# Reading an antibody interface on a ParD family antitoxin

The antibody in this study covers a mostly helical surface of its target, where methionines, alanines and a tryptophan lie among acidic side chains, next to a short loop. The target is a type II toxin-antitoxin system ParD family antitoxin from a Chloroflexota bacterium, possibly just one domain of it.

Target sequence: MLEQPAIKALEVIANTLVGTGRYQTQTEAIRGIAIEQVNRKISLYESRVKRFEKKHRANFEIFGKRLRGRATIRQEDEWMEWEAALAMLAAWRNAKKAIEN

Starting antibody Fv: VH: EVQLQESGPSLVKPSQTLSLTCSVTGDPGTEPRFSWIRKFPGNKLEYMGYIRYNGDTYYHPSLKSRISITRDTSKNQYYLQLNSVTTEDTATYYCASSFGYVWGAGTTVTVSS VL: DIVLTQSPATLSVTPGDSVSLSCRASQSVDVFLHWYQQKSHESPRLLIKYIMSLMSGIPSRFSGSGSGTDFTLSINSVETEDFGMYFCQQLRKFPSTFGGGTKLEIK

This is the structural model for those sequences.
Amino acid sequence: MLEQPAIKALEVIANTLVGTGRYQTQTEAIRGIAIEQVNRKISLYESRVKRFEKKHRANFEIFGKRLRGRATIRQEDEWMEWEAALAMLAAWRNAKKAIEN
Amino acid sequence: EVQLQESGPSLVKPSQTLSLTCSVTGDPGTEPRFSWIRKFPGNKLEYMGYIRYNGDTYYHPSLKSRISITRDTSKNQYYLQLNSVTTEDTATYYCASSFGYVWGAGTTVTVSS
Amino acid sequence: DIVLTQSPATLSVTPGDSVSLSCRASQSVDVFLHWYQQKSHESPRLLIKYIMSLMSGIPSRFSGSGSGTDFTLSINSVETEDFGMYFCQQLRKFPSTFGGGTKLEIK
């Protein structure tokens, strides 16, 4: 259940963005705020995935195959961290698509 | 595709050793871990430990003195031994692959005189 | 060990209701929190990995949310097949631990 103070805060921000010319309407401002937050998250997890790909000179599937029968405990931890980053990236990309509809 | 099935005795006497087998069929893929997990009466789940593909084992500290997890790669089987059991070890025992992505059907073990 | 506290212990609902199940960790588990469903006489089934990532074949009425220490499993419009036990699991620190479970039952 959304509280009235939280809704009011969003309305204040949206109205300020309209008043300063960033957006034409409150609806566009609210959608723009949501897209900005989603894009920040996508960027964060894309960056994590790229760091793993550069470190291991592989994509996730190739890295996983390399671990069979030879993984260190650190490599297992990295596998899980990489899988988590991919899961999060997918979730935020889906949220973006839902907002853009 | 990967299937796990536990087998072993359903009744074990106190102070004896509980021995269970997990048989794996299907493609195990690149999974790094096979785990043993148990569910007590009252629905409490406990992660007992795991064995990595290279043979290294990691055990719950409370079980460390009496647990052993081993494997036979030629038979595609994983084993649990739990020494010196008491009635508090009565539970349903599961094996699981890959951090819990696939679980076996479970086997109920009662520890009783 | 990281303690996971699930609430409520039992949740009685009518099919069609929407519900939220809580899991709270004694310390941060980052994103390493999974949700399982276990129906009577079945093994646990992984529903959601990493807070919010639905496993293949899980209906979209299930969703997960939260961060760090506070997590929620939501079921929008409960169906009769959804009744059973729900567990959270953390994989941040060994040993991995589970919550005490929430029983979802018909009112």
């Amino acid at each position: 259940m959304l509280e009235q103070p939280a809704i009011k805060a969003l309305e204040v921000i949206a109205n300020t963005l309209v008043g300063t010319g960033r957006y034409q309407t409150q609806t566009e401002a609210i959608r723009g705020i949501a897209i900005e937050q989603v894009n920040r998250k996508i960027s964060l997890y894309e960056s994590r995935v790229k760091r793993f790909e550069k470190k291991h000179r592989a994509n996730f599937e190739i890295f996983g195959k390399r671990l069979r029968g030879r993984a260190t405990i650190r490599q297992e931890d990295e596998w899980m961290e990489w899988e988590a980053a991919l899961a999060m990236l997918a979730a935020w990309r889906n949220a973006k698509k839902a907002i853009e509809n | 595709e990967v299937q796990l099935q536990e087998s072993g005795p359903s009744l074990v006497k106190p102070s004896q050793t509980l021995s269970l087998t997990c048989s794996v069929t299907g493609d195990p893929g690149t999974e790094p871990r096979f785990s043993w997990i148990r569910k007590f009466p009252g629905n409490k789940l406990e992660y007992m430990g795991y064995i990595r593909y290279n043979g290294d084992t990691y055990y719950h500290p409370s079980l460390k003195s009496r647990i052993s997890i081993t494997r036979d790669t030629s038979k595609n089987q994983y084993y649990l031994q739990l020494n010196s059991v008491t009635t508090e070890d009565t539970a349903t025992y599961y094996c699981a692959s890959s951090f819990g992505y696939v679980w076996g059907a479970g086997t109920t073990v009662t520890v009783s005189s | 060990d990281i303690v996971l506290t699930q609430s409520p212990a039992t949740l009685s609902v009518t099919p069609g209701d929407s519900v939220s199940l809580s899991c709270r960790a004694s310390q941060s588990v980052d994103v390493f929190l999974h949700w399982y469903q276990q129906k009577s006489h079945e093994s646990p089934r992984l529903l959601i990995k990493y807070i919010m990532s639905l496993m293949s074949g899980i209906p979209s009425r299930f969703s997960g949310s939260g961060s760090g220490t506070d997590f929620t499993l939501s079921i929008n419009s409960v169906e009769t097949e959804d009744f059973g036990m729900y567990f959270c699991q953390q994989l941040r620190k060994f040993p991995s631990t589970f919550g005490g479970g929430t029983k979802l039952e018909i009112k």

All structures and binding outcomes here are computed by a model of the interface, not measured. Numbering runs sequentially along each chain instead of following an antibody scheme. Antibody residues are marked heavy or light, and the others belong to the target. Each variant is compared with the parent sequence, meaning the best design so far.

## Heavy Y50->V and light S53->Q

Q: What happens when these mutations enter CDR-H2 and CDR-L2 together?

A: Predicted binding is about the same, so the parent sequence stays. Heavy Y50 only grazes I73, and valine makes no steady contact. The longer light Q53 rests against A87, which serine hardly reaches. Elsewhere, heavy R52 gains a salt bridge to D77 but loses its hydrogen bond to the T72 backbone, and heavy Y101 stops packing against E83. These small shifts may cancel.

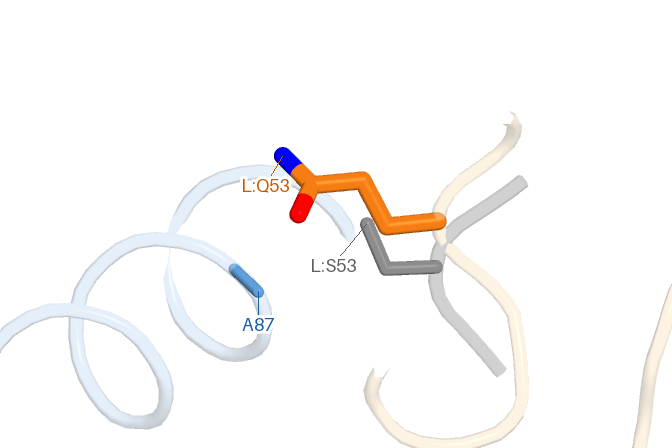
Light S53->Q near target A87, with the old side chain gray, the new one orange and target residues blue. Only one of the repeated predictions is pictured each time, with dashes for its possible hydrogen bonds; a bond that most other predictions lack is treated as absent in the text.

## Light Y50->G

Q: How does glycine fare at this CDR-L2 position?

A: It is predicted to impair binding and is discarded. Light Y50 lies across M80, E83, A84 and A87 and hydrogen-bonds to E83. With glycine, the model cannot place the antibody with confidence. Tyrosine probably suits this mixed surface by offering a ring to the nonpolar residues and a hydroxyl to the acid.

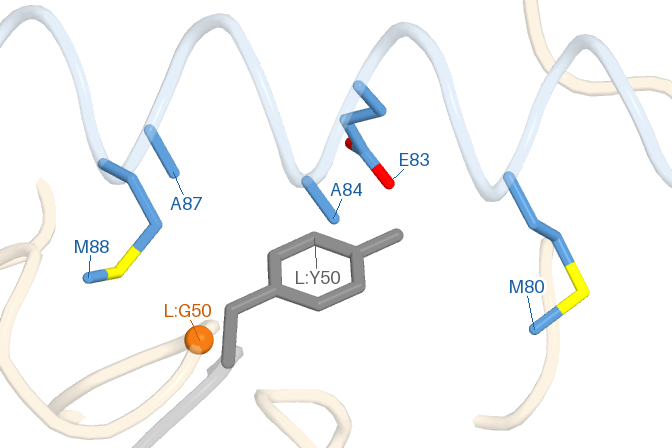
Light Y50->G with target M80, E83, A84, A87 and M88.

## Heavy P32->F

Q: What does phenylalanine do in place of this CDR-H1 proline?

A: Predicted binding is stronger, and this variant becomes the parent sequence. Proline touches only E76, whereas heavy F32 also reaches L67, A71 and W79. Burying a ring against these hydrophobic neighbors is the likely benefit. The heavy G29 backbone also gains a hydrogen bond to R68, while heavy R52 loses its bond to the T72 backbone.

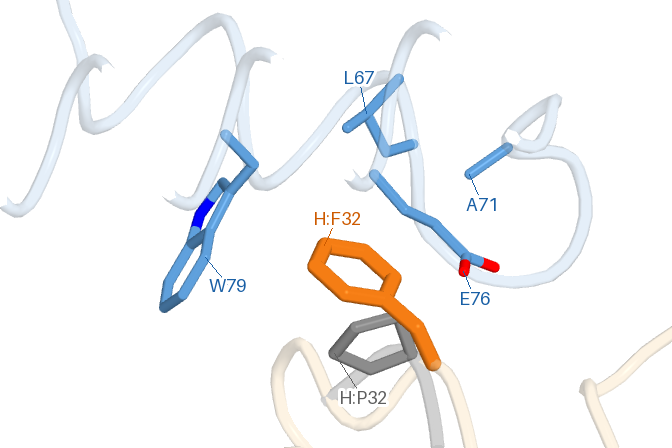
Heavy P32->F with target L67, A71, E76 and W79.

## Heavy T30->P and light F32->Y

Q: How does the model respond to a mutation in each chain's first CDR?

A: The calculation shows no clear preference, and neither is kept. Heavy P30 retains threonine's contact with G64 and adds W79, and heavy D27 forms a salt bridge with R68. However, light Y32 touches only M80, where phenylalanine also meets E81 and A84. Gains on one chain may offset losses on the other.

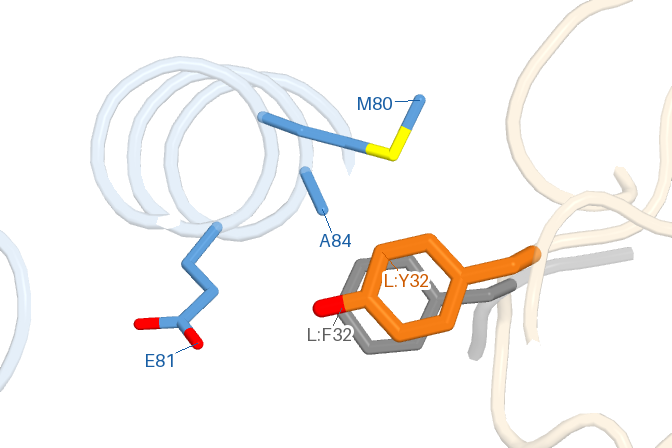
Light F32->Y with target M80, E81 and A84.

## Light V31->I and light F32->G

Q: What follows from changing these neighbors in CDR-L1?

A: The variant is a poorer predicted binder and is set aside. Light I31 sits against M88 just as valine does. Light G32 gives up the ring's contacts with M80, E81 and A84, and light Y50 also loses M80. The missing ring is the likelier cause, though the mutations are not tested separately.

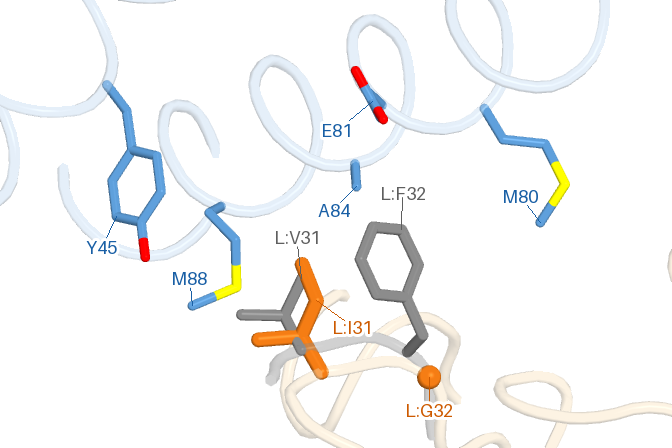
Light V31->I and F32->G with target Y45, M80, E81, A84 and M88.

## Light F32->Y and light S53->T

Q: How does the CDR-L1 tyrosine fare alongside a CDR-L2 threonine?

A: This pair is favored by the calculation, and both mutations join the parent sequence. Light Y32 keeps an aromatic ring against M80 and A84, though it does not touch E81 in this prediction. Light T53, like serine, only skims A87. The contacts do not explain the gain, and neither mutation can claim it alone.

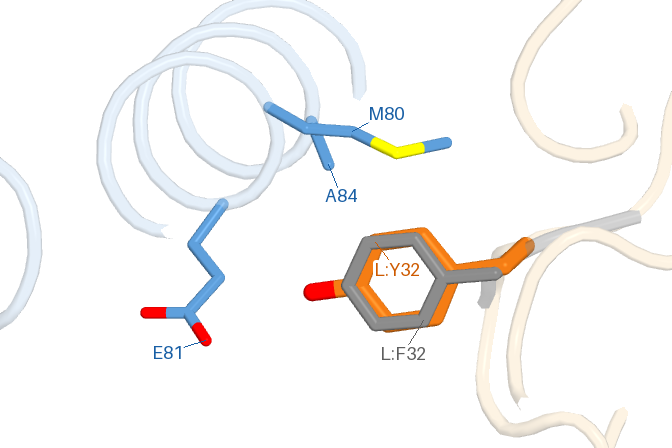
Light F32->Y beside target M80, E81 and A84.

## Heavy G29->T and heavy F34->W

Q: What comes of enlarging these CDR-H1 residues?

A: Together they are predicted to improve binding, and both carry forward. Heavy T29 loses glycine's backbone hydrogen bond to R68 and hardly touches it. Heavy position 34 has no steady target contact with either ring, and heavy T30 leaves G64. Meanwhile, heavy Y53 in CDR-H2 newly packs against R70 and A71 and hydrogen-bonds to the A71 backbone. The benefit may therefore be indirect, through a better seating against the target's loop.

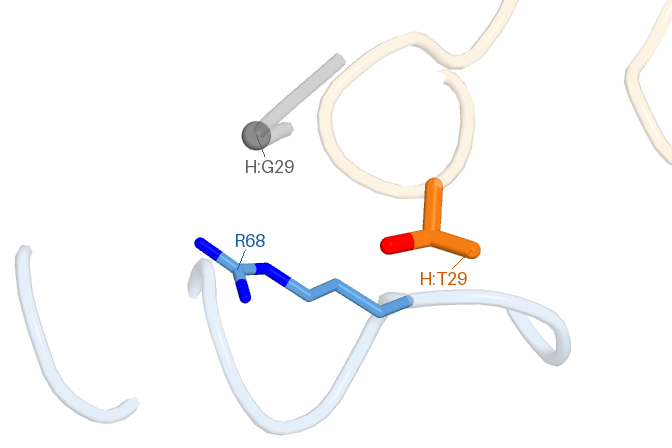
Heavy G29->T near target R68, with the old antibody laid onto the new pose.

## Light Y32->K and light M52->F

Q: What is the effect of lysine in CDR-L1 with phenylalanine in CDR-L2?

A: The combination is computed to be unfavorable and is dropped. In the parent sequence, light Y32 now contacts M80, E81 and A84. Lysine keeps M80 and forms a salt bridge with E81 but loses A84. Light F52 covers M88 and A91 as methionine does. Heavy R33 also loses its packing against E76 and its salt bridge to D77. A new charge pair may not repay the loss of a ring, although light F52 could contribute too.

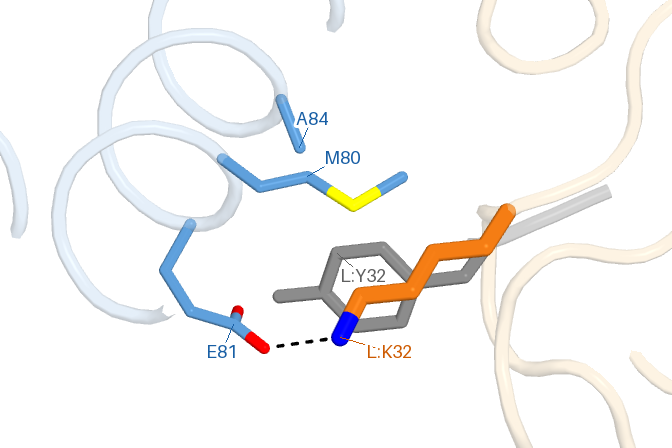
Light Y32->K with target M80, E81 and A84.

## Heavy T29->L

Q: What does leucine do at this CDR-H1 position?

A: Predicted binding is essentially unchanged, and threonine stays. Leucine lies against R68, which threonine only brushes. Contact with a long, flexible arginine at the rim may bury too little surface to matter.

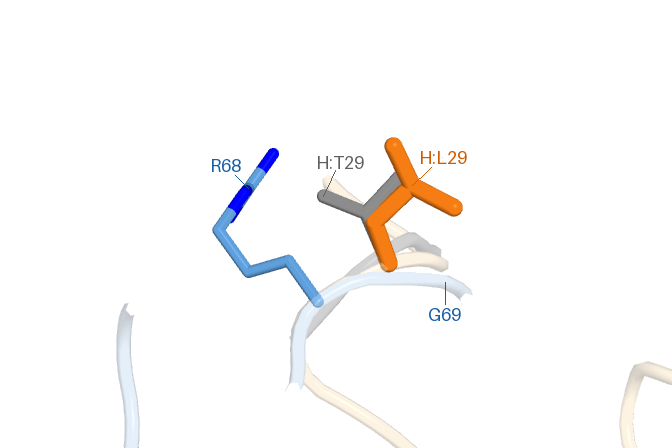
Heavy T29->L with target R68 and G69.

## Heavy T30->I

Q: And isoleucine one position along?

A: This variant is neither a better nor a poorer predicted binder, so the parent sequence stands. Again a glancing touch on R68 becomes real packing, suggesting that extra hydrophobic contact with this arginine is worth little.

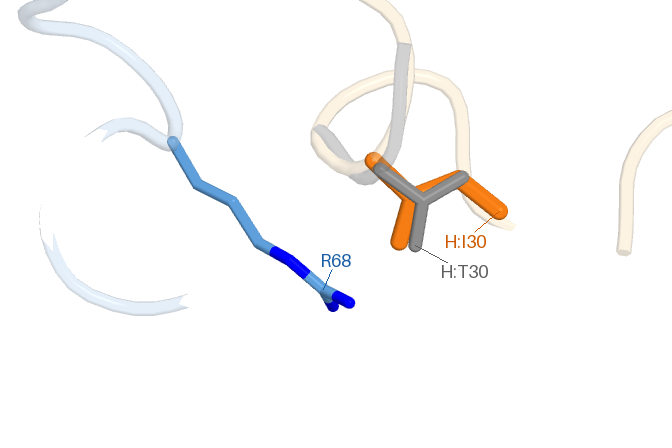
Heavy T30->I beside target R68.

## Heavy Y58->N and light Y32->G

Q: What happens when tyrosines in CDR-H2 and CDR-L1 are replaced?

A: Predicted binding is weaker, and both tyrosines stay. Heavy N58 no longer reaches I73, and light G32 lets go of M80, E81 and A84. Each mutation uncovers nonpolar target surface, so either or both could be responsible.

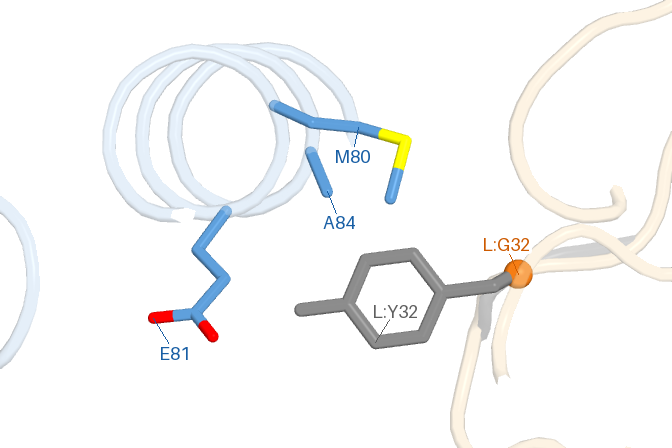
Light Y32->G with target M80, E81 and A84.

## Light Y32->E

Q: How does glutamate alone compare with this CDR-L1 tyrosine?

A: The calculation disfavors it, and it is not kept. Glutamate still touches M80 but loses A84 and brings a negative charge close to E81. Heavy R33 and heavy R52 stop packing against E76, and heavy R33 loses its salt bridge to D77. Repulsion may contribute, but the lysine and glycine variants also fall back, so the missing ring is a plausible common cause.

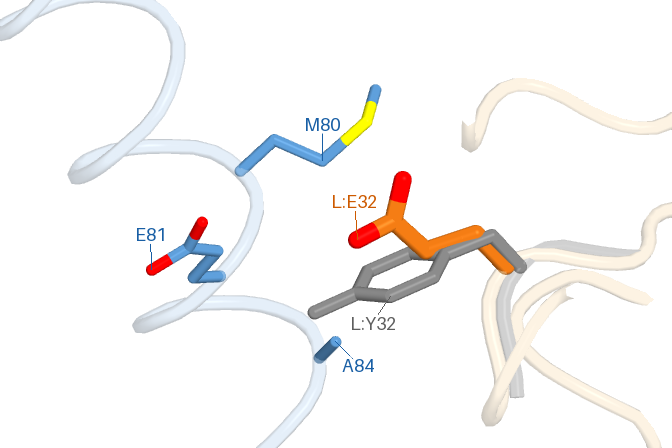
Light Y32->E with target M80, E81 and A84.

## Heavy R33->Q and light T53->I

Q: What do glutamine in CDR-H1 and isoleucine in CDR-L2 bring?

A: Predicted binding is far weaker, and the pair is discarded. Heavy R33 forms salt bridges with E76 and D77, while neutral glutamine scarcely reaches E76. Heavy Y53 also loses its packing against G69 and R70 and its bond to the A71 backbone.

Light I53 does pack against A87, the heavy P28 and heavy E31 backbones hydrogen-bond to R68, and heavy Y50 bonds to E76, but these do not compensate. Losing the positive charge is the likeliest cause, though it is not isolated.

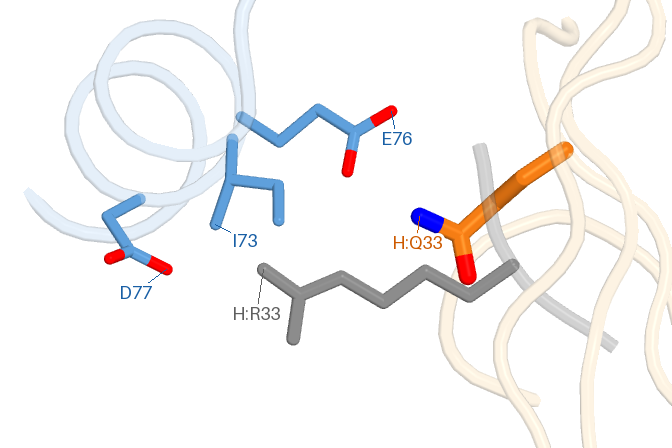
Heavy R33->Q with target I73, E76 and D77.

## Light Y32->V and light Y50->T

Q: How do beta-branched side chains perform in CDR-L1 and CDR-L2?

A: They are predicted to impair binding severely, and the parent sequence remains. Light V32 keeps only M80. Light T50 touches A84, A87 and M88 but loses M80 and E83, including the hydrogen bond. Light L91 also comes off M80, while light V31 picks up Y45. The short side chains apparently cannot replace the rings around M80.

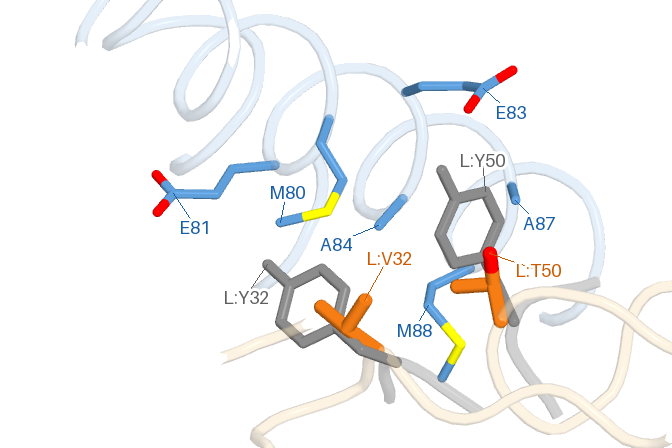
Light Y50->T and Y32->V with target M80, E81, E83, A84, A87 and M88.

## Heavy F99->Y and light T53->V

Q: What results from adding a hydroxyl in CDR-H3 and removing one in CDR-L2?

A: The variant is computed to be unfavorable, and neither mutation is adopted. Heavy Y99 keeps phenylalanine's contacts with W79 and M80 and adds a hydrogen bond to the E76 backbone. Light V53 sits more closely against A87. Yet packing is lost between heavy R33 and E76, light V31 and M88, and light Y32 and A84. The local gains may come at the expense of the wider fit.

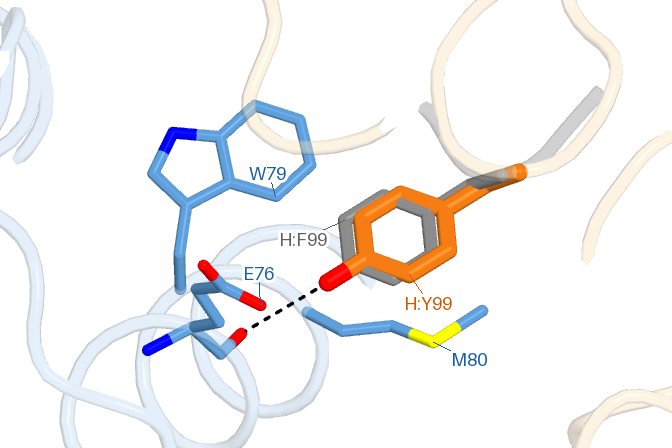
Heavy F99->Y with target E76, W79 and M80.

## The resulting design and the target's preferences

The best design carries heavy G29->T, P32->F and F34->W with light F32->Y and S53->T. It is a far better predicted binder than the start, although confidence in its modelled interface is moderate.

Final Fv: VH: EVQLQESGPSLVKPSQTLSLTCSVTGDPTTEFRWSWIRKFPGNKLEYMGYIRYNGDTYYHPSLKSRISITRDTSKNQYYLQLNSVTTEDTATYYCASSFGYVWGAGTTVTVSS VL: DIVLTQSPATLSVTPGDSVSLSCRASQSVDVYLHWYQQKSHESPRLLIKYIMTLMSGIPSRFSGSGSGTDFTLSINSVETEDFGMYFCQQLRKFPSTFGGGTKLEIK

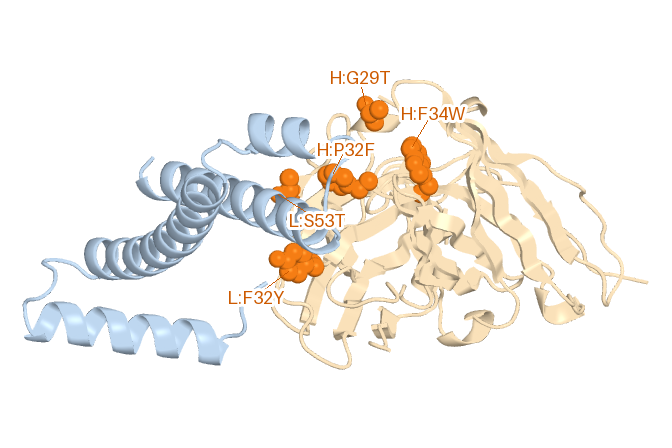
The whole final complex, with the target pale blue, the antibody pale orange and side chains that differ from the start as orange spheres.

The predictions favor aromatic rings over the target's nonpolar patches. Heavy F32 meets L67, A71 and W79, while light Y32 and light Y50 cover M80 and A84, joined at M80 by heavy F99 and light L91. Light V31 and light M52 extend the hydrophobic contact to M88.

The favored design also pairs the target's acids with positive or hydrogen-bonding groups: heavy R33 at E76 and D77, heavy R52 at E76, and light K49, light Y50 and heavy Y101 at E83. Heavy Y53 lies along the G69–A71 loop, and heavy Y58 covers I73.

The calculations disfavor variants with small or charged residues at light 32, a shortened side chain at light 50, or no charge at heavy 33, though much of this evidence comes from paired mutations. Added packing against R68 or A87 brings no evident predicted gain, and a new salt bridge or hydrogen bond is worth judging by what the rest of the interface gives up.